Scientist: A tryptophan on a helix sits at the heart of this site. The target is a UPF0033 domain-containing protein from Bacillota, and the binder is a nanobody, numbered sequentially.

Target: MEIKIDLTGEVCPVPLWRVQEELKKLQPGDKITVITDFSRSVRNIVDLAVRLKYEYDLEEISPGIWEVSVIKG

Starting nanobody: EVQLVESGGGLVQAGGSLRLSCAASGFTVSDYSMYWYRQAPGKEREWVAAINTDGDTLYADSVKGRFTISRDNSKNTVYLQMNSLKPEDTAVYYCNVDLLSSSGVLVQYWGQGTQVTVSS

Backbone model:
Amino acid sequence: MEIKIDLTGEVCPVPLWRVQEELKKLQPGDKITVITDFSRSVRNIVDLAVRLKYEYDLEEISPGIWEVSVIKG
Amino acid sequence: EVQLVESGGGLVQAGGSLRLSCAASGFTVSDYSMYWYRQAPGKEREWVAAINTDGDTLYADSVKGRFTISRDNSKNTVYLQMNSLKPEDTAVYYCNVDLLSSSGVLVQYWGQGTQVTVSS
């Protein structure tokens, strides 16, 4: 399952908090995709994925807008 | 139908207290993380507090130690207890929840807001 959340306009600590809460509900192999316009949120979400050993992907889909995906392991 | 209705705002002197309520319908508040935001005139909306399904809470630095988020599952209601109010807390306060749509998108729902005015 893939879920998507738009977190544009949100700044620390909200984006990381929301991602952590959604990851708890997911099953192994499920994916959350986040849209954010705050680059520190990208770093924090990637750092979380690395810490948990989950696969991740990121892409700047337009200037200043990032798409970050995390696959629950 | 999902609805969030905030209440409890008003005019209060600095140092005073208010308790805001967010009555929810169309979903069960204990099943989702719930959030409070505020927006002062001419400013962007800012996050204030969060409570998750486990009862863990998180607060913006500007309100930490003064505001407390809680919920009453029997009333399907979330509260924001605001103590030691300051003029800079003056804003419209909104509650918020994300619900998963059938297409896999988390859709944000907001209440109409309740005005809090703190006089010096």

How do they meet?

Colleague: All structures and outcomes here are model predictions, untested by experiment. The nanobody's Y35, A50, N52 and L58 surround that tryptophan, W17. Its Y37, N96 and D98 engage the target's R18, while CDR3 runs along the strand carrying the target's I3, K4 and I5.

Scientist: Each swap changes the nanobody, and we compare each mutant with the incumbent, the best design so far. Does G104F+Q108F enhance affinity?

Colleague: Yes, predicted affinity rises, making this the incumbent. In CDR3, F104 keeps glycine's backbone hydrogen bond to the target's K4 and adds contact with M1. Q108 only grazed the target, whereas F108 rests against I5 and R18. Y35 also gains a hydrogen bond to W17. Covering more nonpolar surface plausibly helps, though the swaps aren't separated here.

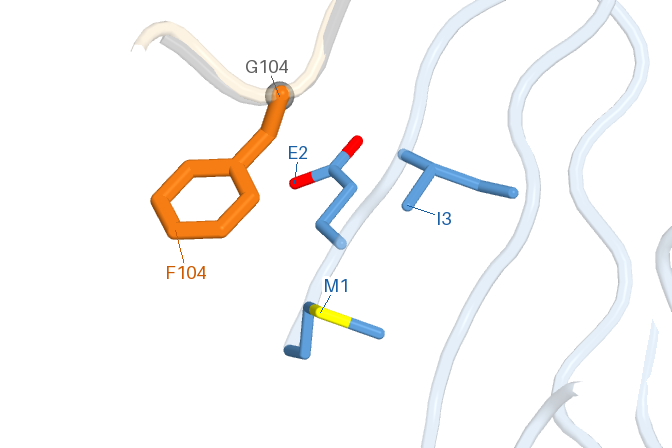
G104F beside the target's M1, E2 and I3, with the old side chain gray, the new orange and target residues blue. The close-ups each come from a single predicted structure, whose polar contacts are dashed; only those that persist from model to model count as bonds in the text.

Scientist: Your verdict on T53S+D98A?

Colleague: Much tighter in the prediction, so both swaps carry forward. Position 53 in CDR2 makes no lasting contact either way. D98 in CDR3 formed a salt bridge with the target's R18 but sat near the negative E22; alanine just brushes R18. Relieving that repulsion may outweigh losing the bridge, although T53S could contribute indirectly.

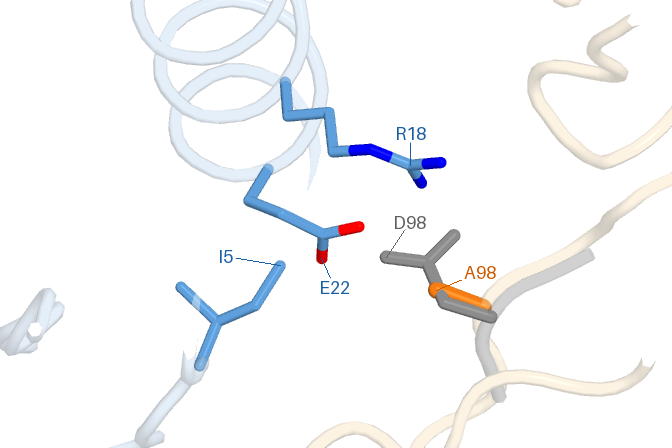
D98A with the target's I5, R18 and E22.

Scientist: What does L58I+F104Y do to the complex?

Colleague: Nothing notable to its predicted strength, so the incumbent stays. I58 in CDR2 retains leucine's contact with the target's W17 but loses P13. Y104 reproduces phenylalanine's contacts with M1 and K4, and its hydroxyl finds no partner.

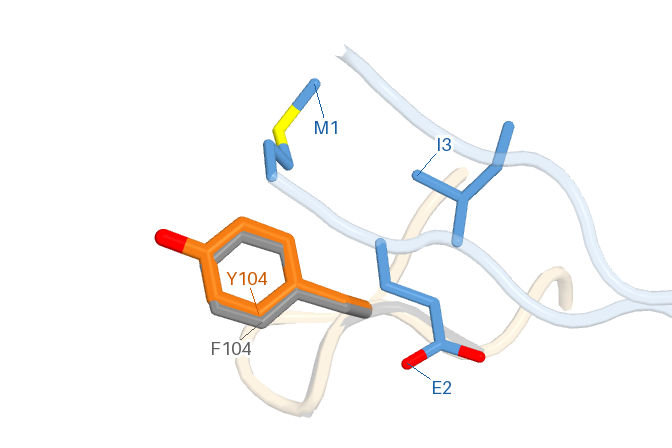
F104Y with the target's M1, E2 and I3.

Scientist: Does S33Q+L106F improve affinity?

Colleague: No, computed affinity is comparable. In CDR1, serine skimmed the target's W17 and E21; Q33 lies against both and hydrogen-bonds to W17's backbone. F106 in CDR3 keeps leucine's contacts with K4, I5 and E22 and adds I3. Other contacts form too, but the nanobody's N52 lets go of E21, so gains and losses may cancel.

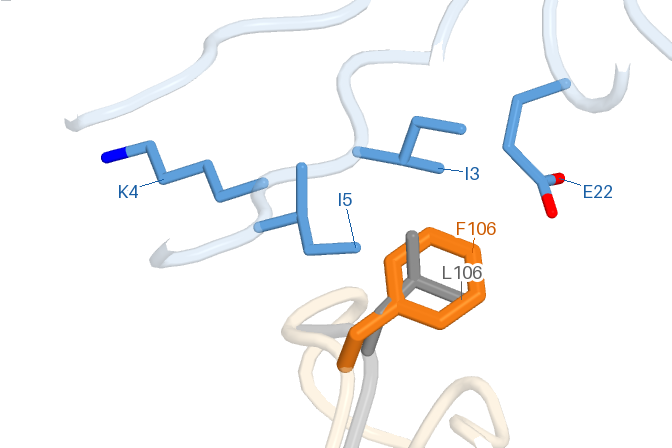
L106F with the target's I3, K4, I5 and E22.

Scientist: Is D54P+L58F tighter, looser or the same?

Colleague: Much looser, the model predicts, with no reliable binding arrangement. Proline cannot replace CDR2's salt bridge from D54 to the target's K24, and it constrains the backbone. Phenylalanine may crowd P13 and W17, where leucine fitted. Either explanation is an inference from the incumbent's contacts.

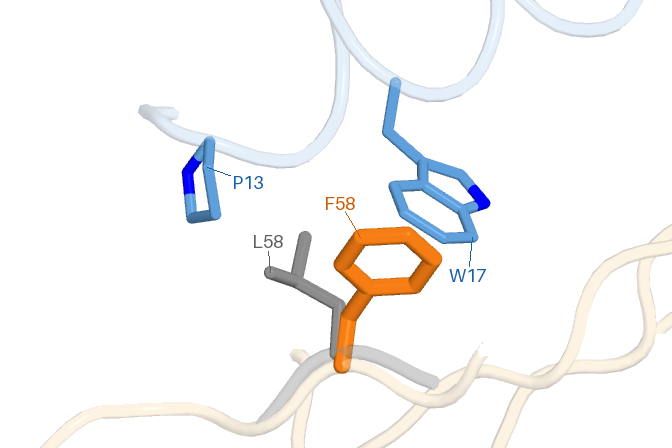
L58F overlaid on the incumbent's pose, with the target's P13 and W17.

Scientist: How does Y32N+F104G affect binding strength?

Colleague: The model sees little change. Position 32 in CDR1 only grazes the target's K25, before and after. Restoring G104 loses the M1 contact but preserves the backbone bond to K4. The ring at 104 therefore seems dispensable, hinting that F108 mattered more in the earlier gain.

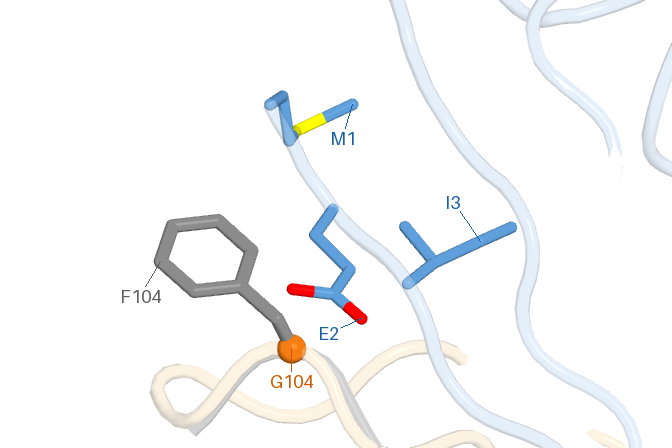
F104G with the target's M1, E2 and I3.

Scientist: Is affinity enhanced with T57L+N96W?

Colleague: No, predicted affinity drops sharply, and the nanobody's placement becomes uncertain. T57 in CDR2 had only slight contact with the target's W17, but N96 in CDR3 hydrogen-bonded to R18. Tryptophan lacks that accepting oxygen and needs far more room, making it the likelier culprit.

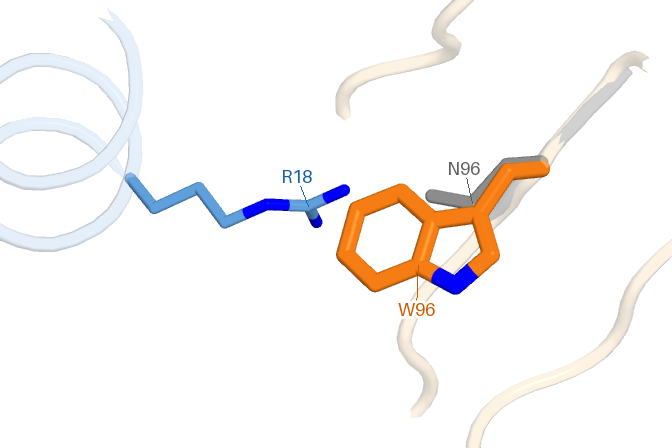
N96W overlaid on the incumbent's pose, with the target's R18.

Scientist: Where does D54Q+T57S land?

Colleague: About level in predicted binding. Q54 replaces the salt bridge to the target's K24 with a hydrogen bond, and S57 brushes W17 as threonine did. A neutral polar partner apparently serves that lysine adequately.

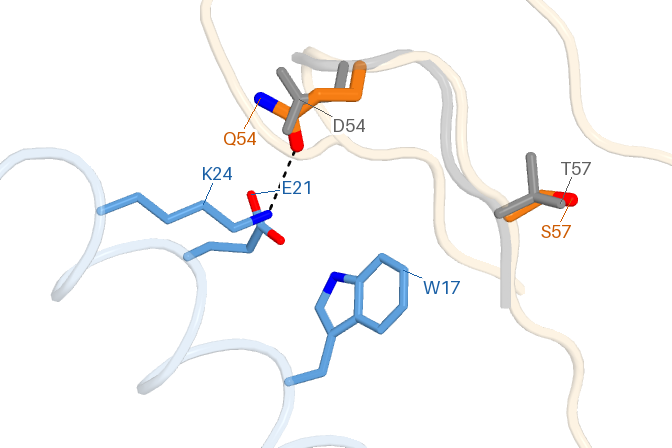
D54Q+T57S with the target's W17, E21 and K24.

Scientist: What does D54W+L58V do to the complex?

Colleague: It greatly weakens the modelled complex, leaving no dependable pose. Tryptophan removes the carboxylate that paired with the target's K24, and valine has less reach than leucine toward P13 and W17. The tolerated glutamine and isoleucine preserved polarity at 54 and size at 58, which may be the difference.

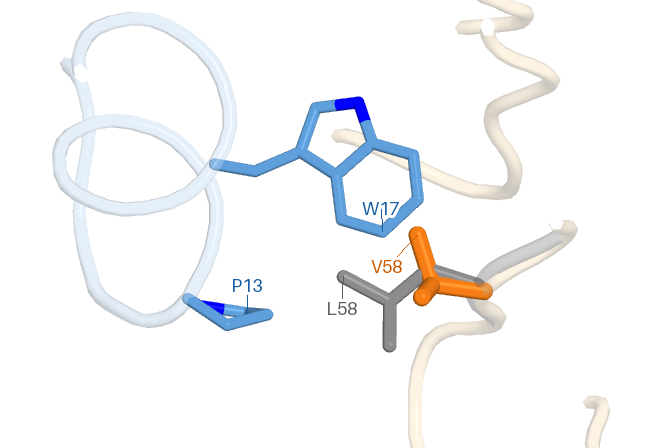
L58V overlaid on the incumbent's pose, with the target's P13 and W17.

Scientist: Does Y32W+N96F raise affinity?

Colleague: No, expected affinity is greatly diminished, and the docking is unresolved. Y32 was peripheral, near the target's K25, while phenylalanine cannot reproduce N96's hydrogen bond to R18. Both mutants with a ring at 96 fare badly, suggesting a need for something compact and polar, though each carries another swap.

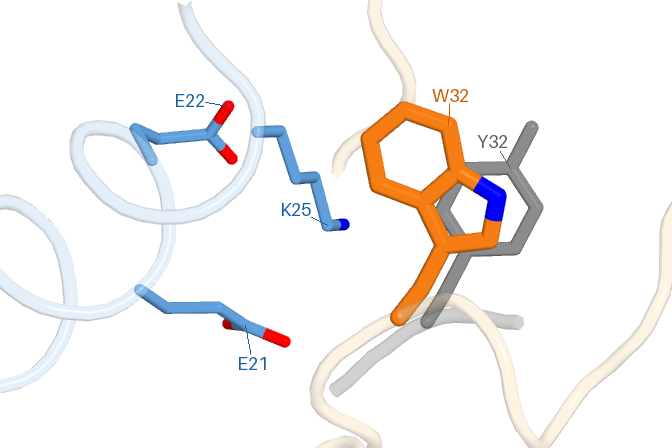
Y32W with the target's E21, E22 and K25.

Scientist: Your call on Y35V+L100W?

Colleague: Far looser, as modelled. Y35 in CDR1 lay against the target's W17 and R18 and hydrogen-bonded to W17; valine retains only a glancing contact with R18. W100 in CDR3 extends leucine's I3 contact to M1 and L26 and hydrogen-bonds to E22. The nanobody's S53 also takes over from N52 at E21. These additions apparently cannot offset a gap at the center.

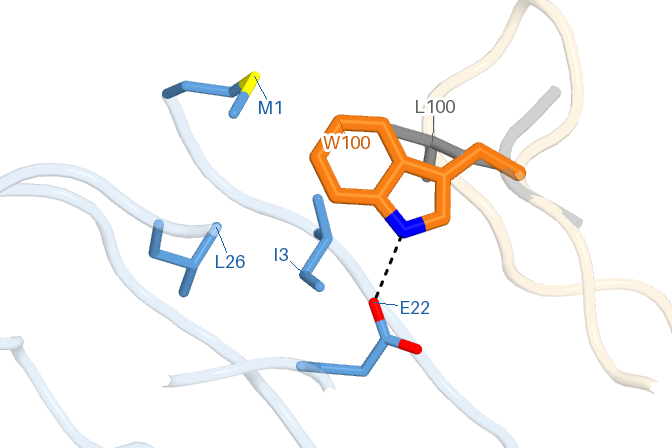
L100W with the target's M1, I3, E22 and L26.

Scientist: What happens to the complex with N52K+L58F?

Colleague: It is predicted to weaken greatly, with no trustworthy placement. N52 in CDR2 nestled against the target's W17 and hydrogen-bonded to E21. Lysine could pair with a glutamate, but may be too long here and brings positive charge near K24. L58F again appears in a losing mutant, so crowding at P13 and W17 is also suspect.

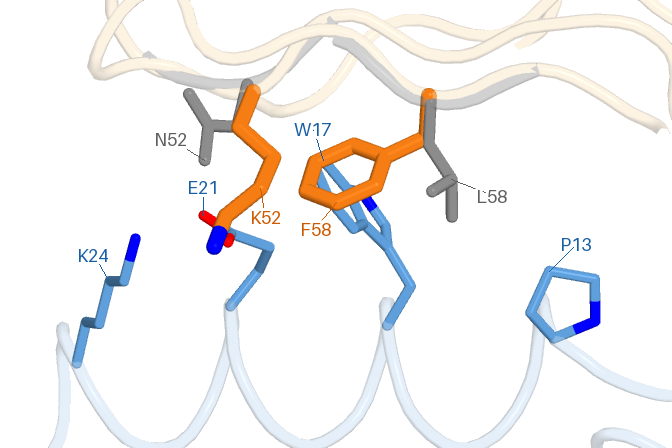
N52K+L58F overlaid on the incumbent's pose, with the target's P13, W17, E21 and K24.

Scientist: Does Y35D+F108K enhance affinity?

Colleague: No, it falls steeply in the prediction. D35 forms a salt bridge with the target's R18, and K108 with E10. But the rings covering W17, R18 and I5 are gone, and the nanobody's Y37 and N96 lose their hydrogen bonds to R18. Although S33 now bonds to W17, charge pairs seem a poor substitute for that close fit.

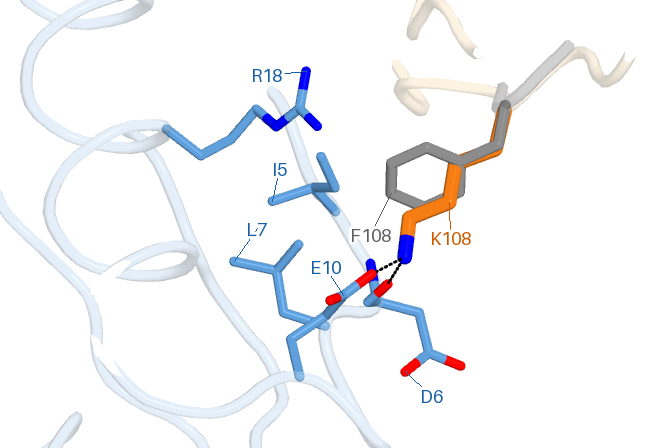
F108K with the target's I5, D6, L7, E10 and R18.

Scientist: And the verdict on Y32F+S33H?

Colleague: Much the same predicted binding. F32 skims the target's K25 as tyrosine did. H33 goes well beyond serine's light contacts, meeting R18, E21 and E22 and hydrogen-bonding to E22. The contacts don't explain why that brings no gain.

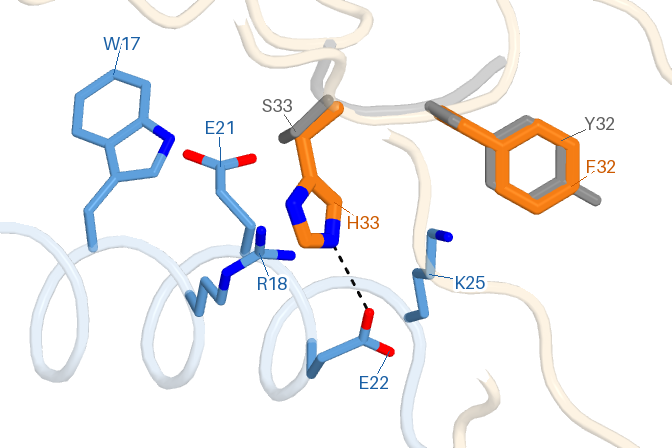
Y32F+S33H with the target's W17, R18, E21, E22 and K25.

Scientist: What does L100F+F104W do to binding strength?

Colleague: It weakens it greatly in the model. Yet F100 still meets the target's I3, and W104 retains both the M1 contact and the backbone bond to K4. The contacts leave this loss unexplained.

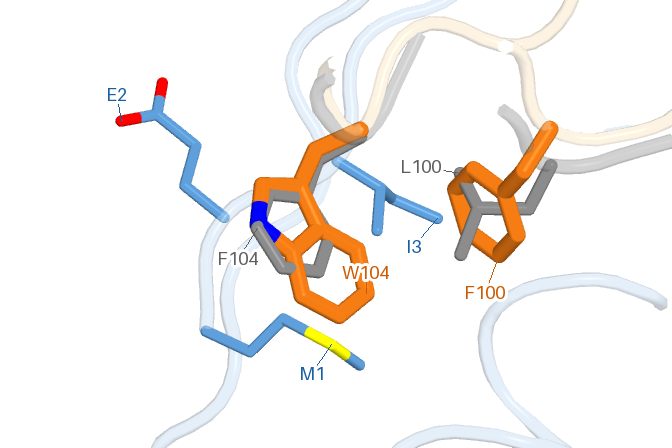
L100F+F104W with the target's M1, E2 and I3.

Scientist: Is affinity any higher with S33F+L100M?

Colleague: No, predicted affinity is far lower, and no convincing pose emerges. Position 33, near the target's W17 and E21, accepted glutamine and histidine, so phenylalanine's lack of polarity may matter more than its size. Methionine replaces the leucine against I3 with a more flexible chain. Every replacement of L100 accompanies a loss, though never as a lone swap.

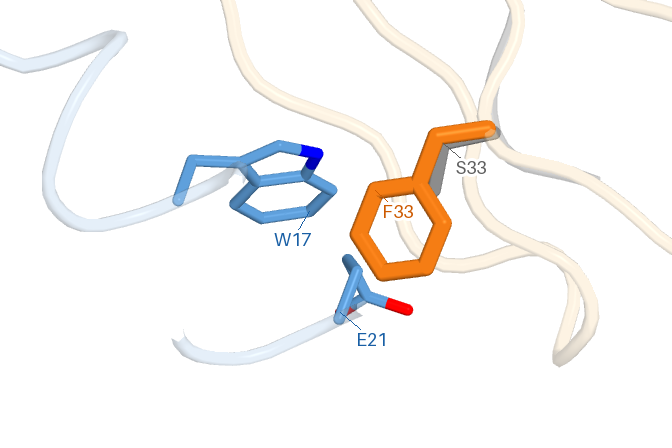
S33F overlaid on the incumbent's pose, with the target's W17 and E21.

Scientist: Is N52S+V105P tighter, looser or the same?

Colleague: Much looser, by prediction. S52 keeps contact with the target's W17 but loses E21. In CDR3, P105 presses on K4, which valine only grazed, while neighboring F104 loses M1 and its backbone bond to K4. Since S33Q+L106F lost the N52 bond without a net penalty, I suspect proline disturbs the strand pairing.

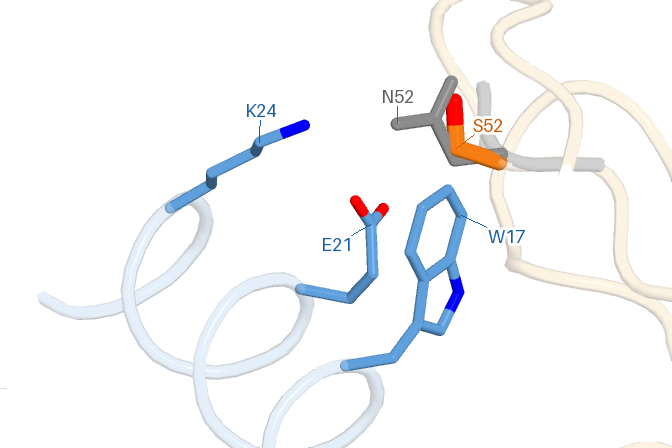
N52S with the target's W17, E21 and K24.

Scientist: How does A98Q+L106W affect the complex?

Colleague: The predicted complex is far weaker, its geometry uncertain. Glutamine adds bulk where alanine just reached the target's R18. L106 lay against I5 and E22 with its backbone bonded to K4; phenylalanine fitted there, but tryptophan may be too large. Either swap could crowd CDR3.

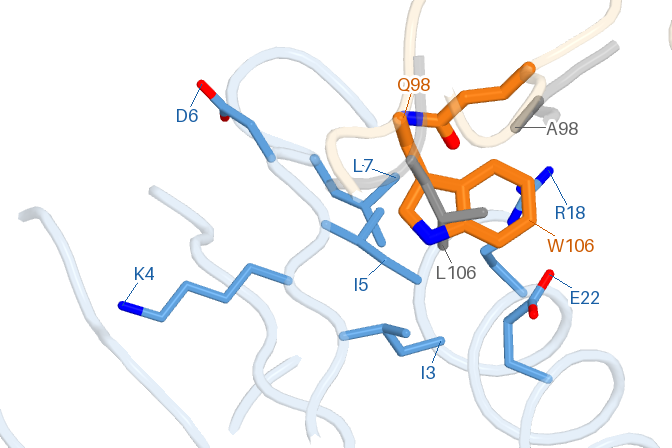
A98Q+L106W overlaid on the incumbent's pose, with the target's I3, K4, I5, R18 and E22.

Scientist: Does D31Y+Y35D enhance affinity?

Colleague: No, computed affinity is diminished. In CDR1, Y31 gains a backbone hydrogen bond with the target's K25, which aspartate only brushed. D35 again trades tyrosine's hold on W17 and R18 for a salt bridge to R18. The nanobody's S33 and S53 gain contacts, but Y37 loses its bond to R18 and N52 releases E21. Losing the Y35 ring is the likely common problem.

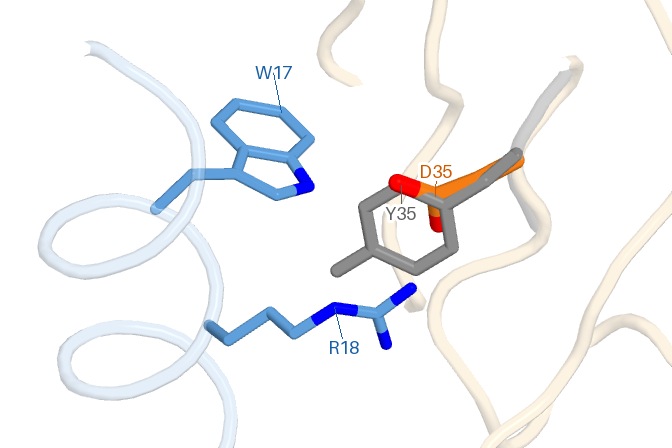
Y35D with the target's W17 and R18.

Scientist: Which design comes out best overall?

Colleague: The one carrying T53S+D98A+G104F+Q108F. It is predicted to bind far better than the start, with a confidently modelled interface.

Its sequence: EVQLVESGGGLVQAGGSLRLSCAASGFTVSDYSMYWYRQAPGKEREWVAAINSDGDTLYADSVKGRFTISRDNSKNTVYLQMNSLKPEDTAVYYCNVALLSSSFVLVFYWGQGTQVTVSS

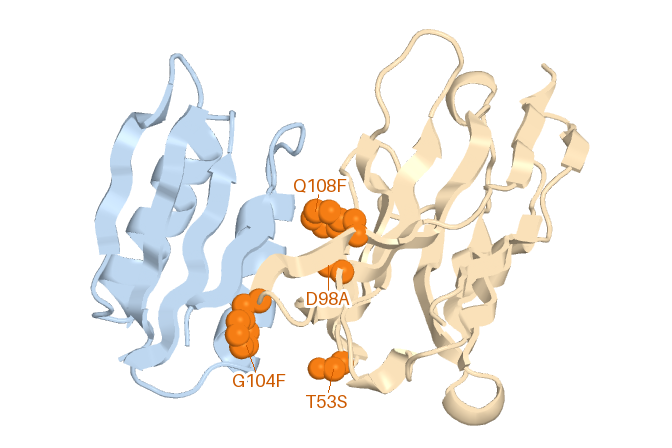
The final complex, target pale blue and nanobody pale orange, with changed side chains as orange spheres.

Scientist: So what does this target want from a binder?

Colleague: The predictions favor a snug fit around its W17 and R18: tyrosine at nanobody position 35, leucine or isoleucine at 58, and Y37 and N96 hydrogen-bonding to R18. Framework W47 covers the target's P13 and V14, while polar residues at 52 and 54 meet E21 and K24.

Along the target's strand, they favor backbone pairing with K4 through positions 104 and 106, leucine at 100 against I3, leucine or phenylalanine at 106, and phenylalanine at 108 over I5 and R18. Position 98 appears to suit something small and uncharged.

With swaps always paired, individual roles remain inferences. Still, the predictions argue against rings at 58, 96 or 100, proline at 54 or 105, an acid next to the target's E22, and giving up Y35's ring for a salt bridge.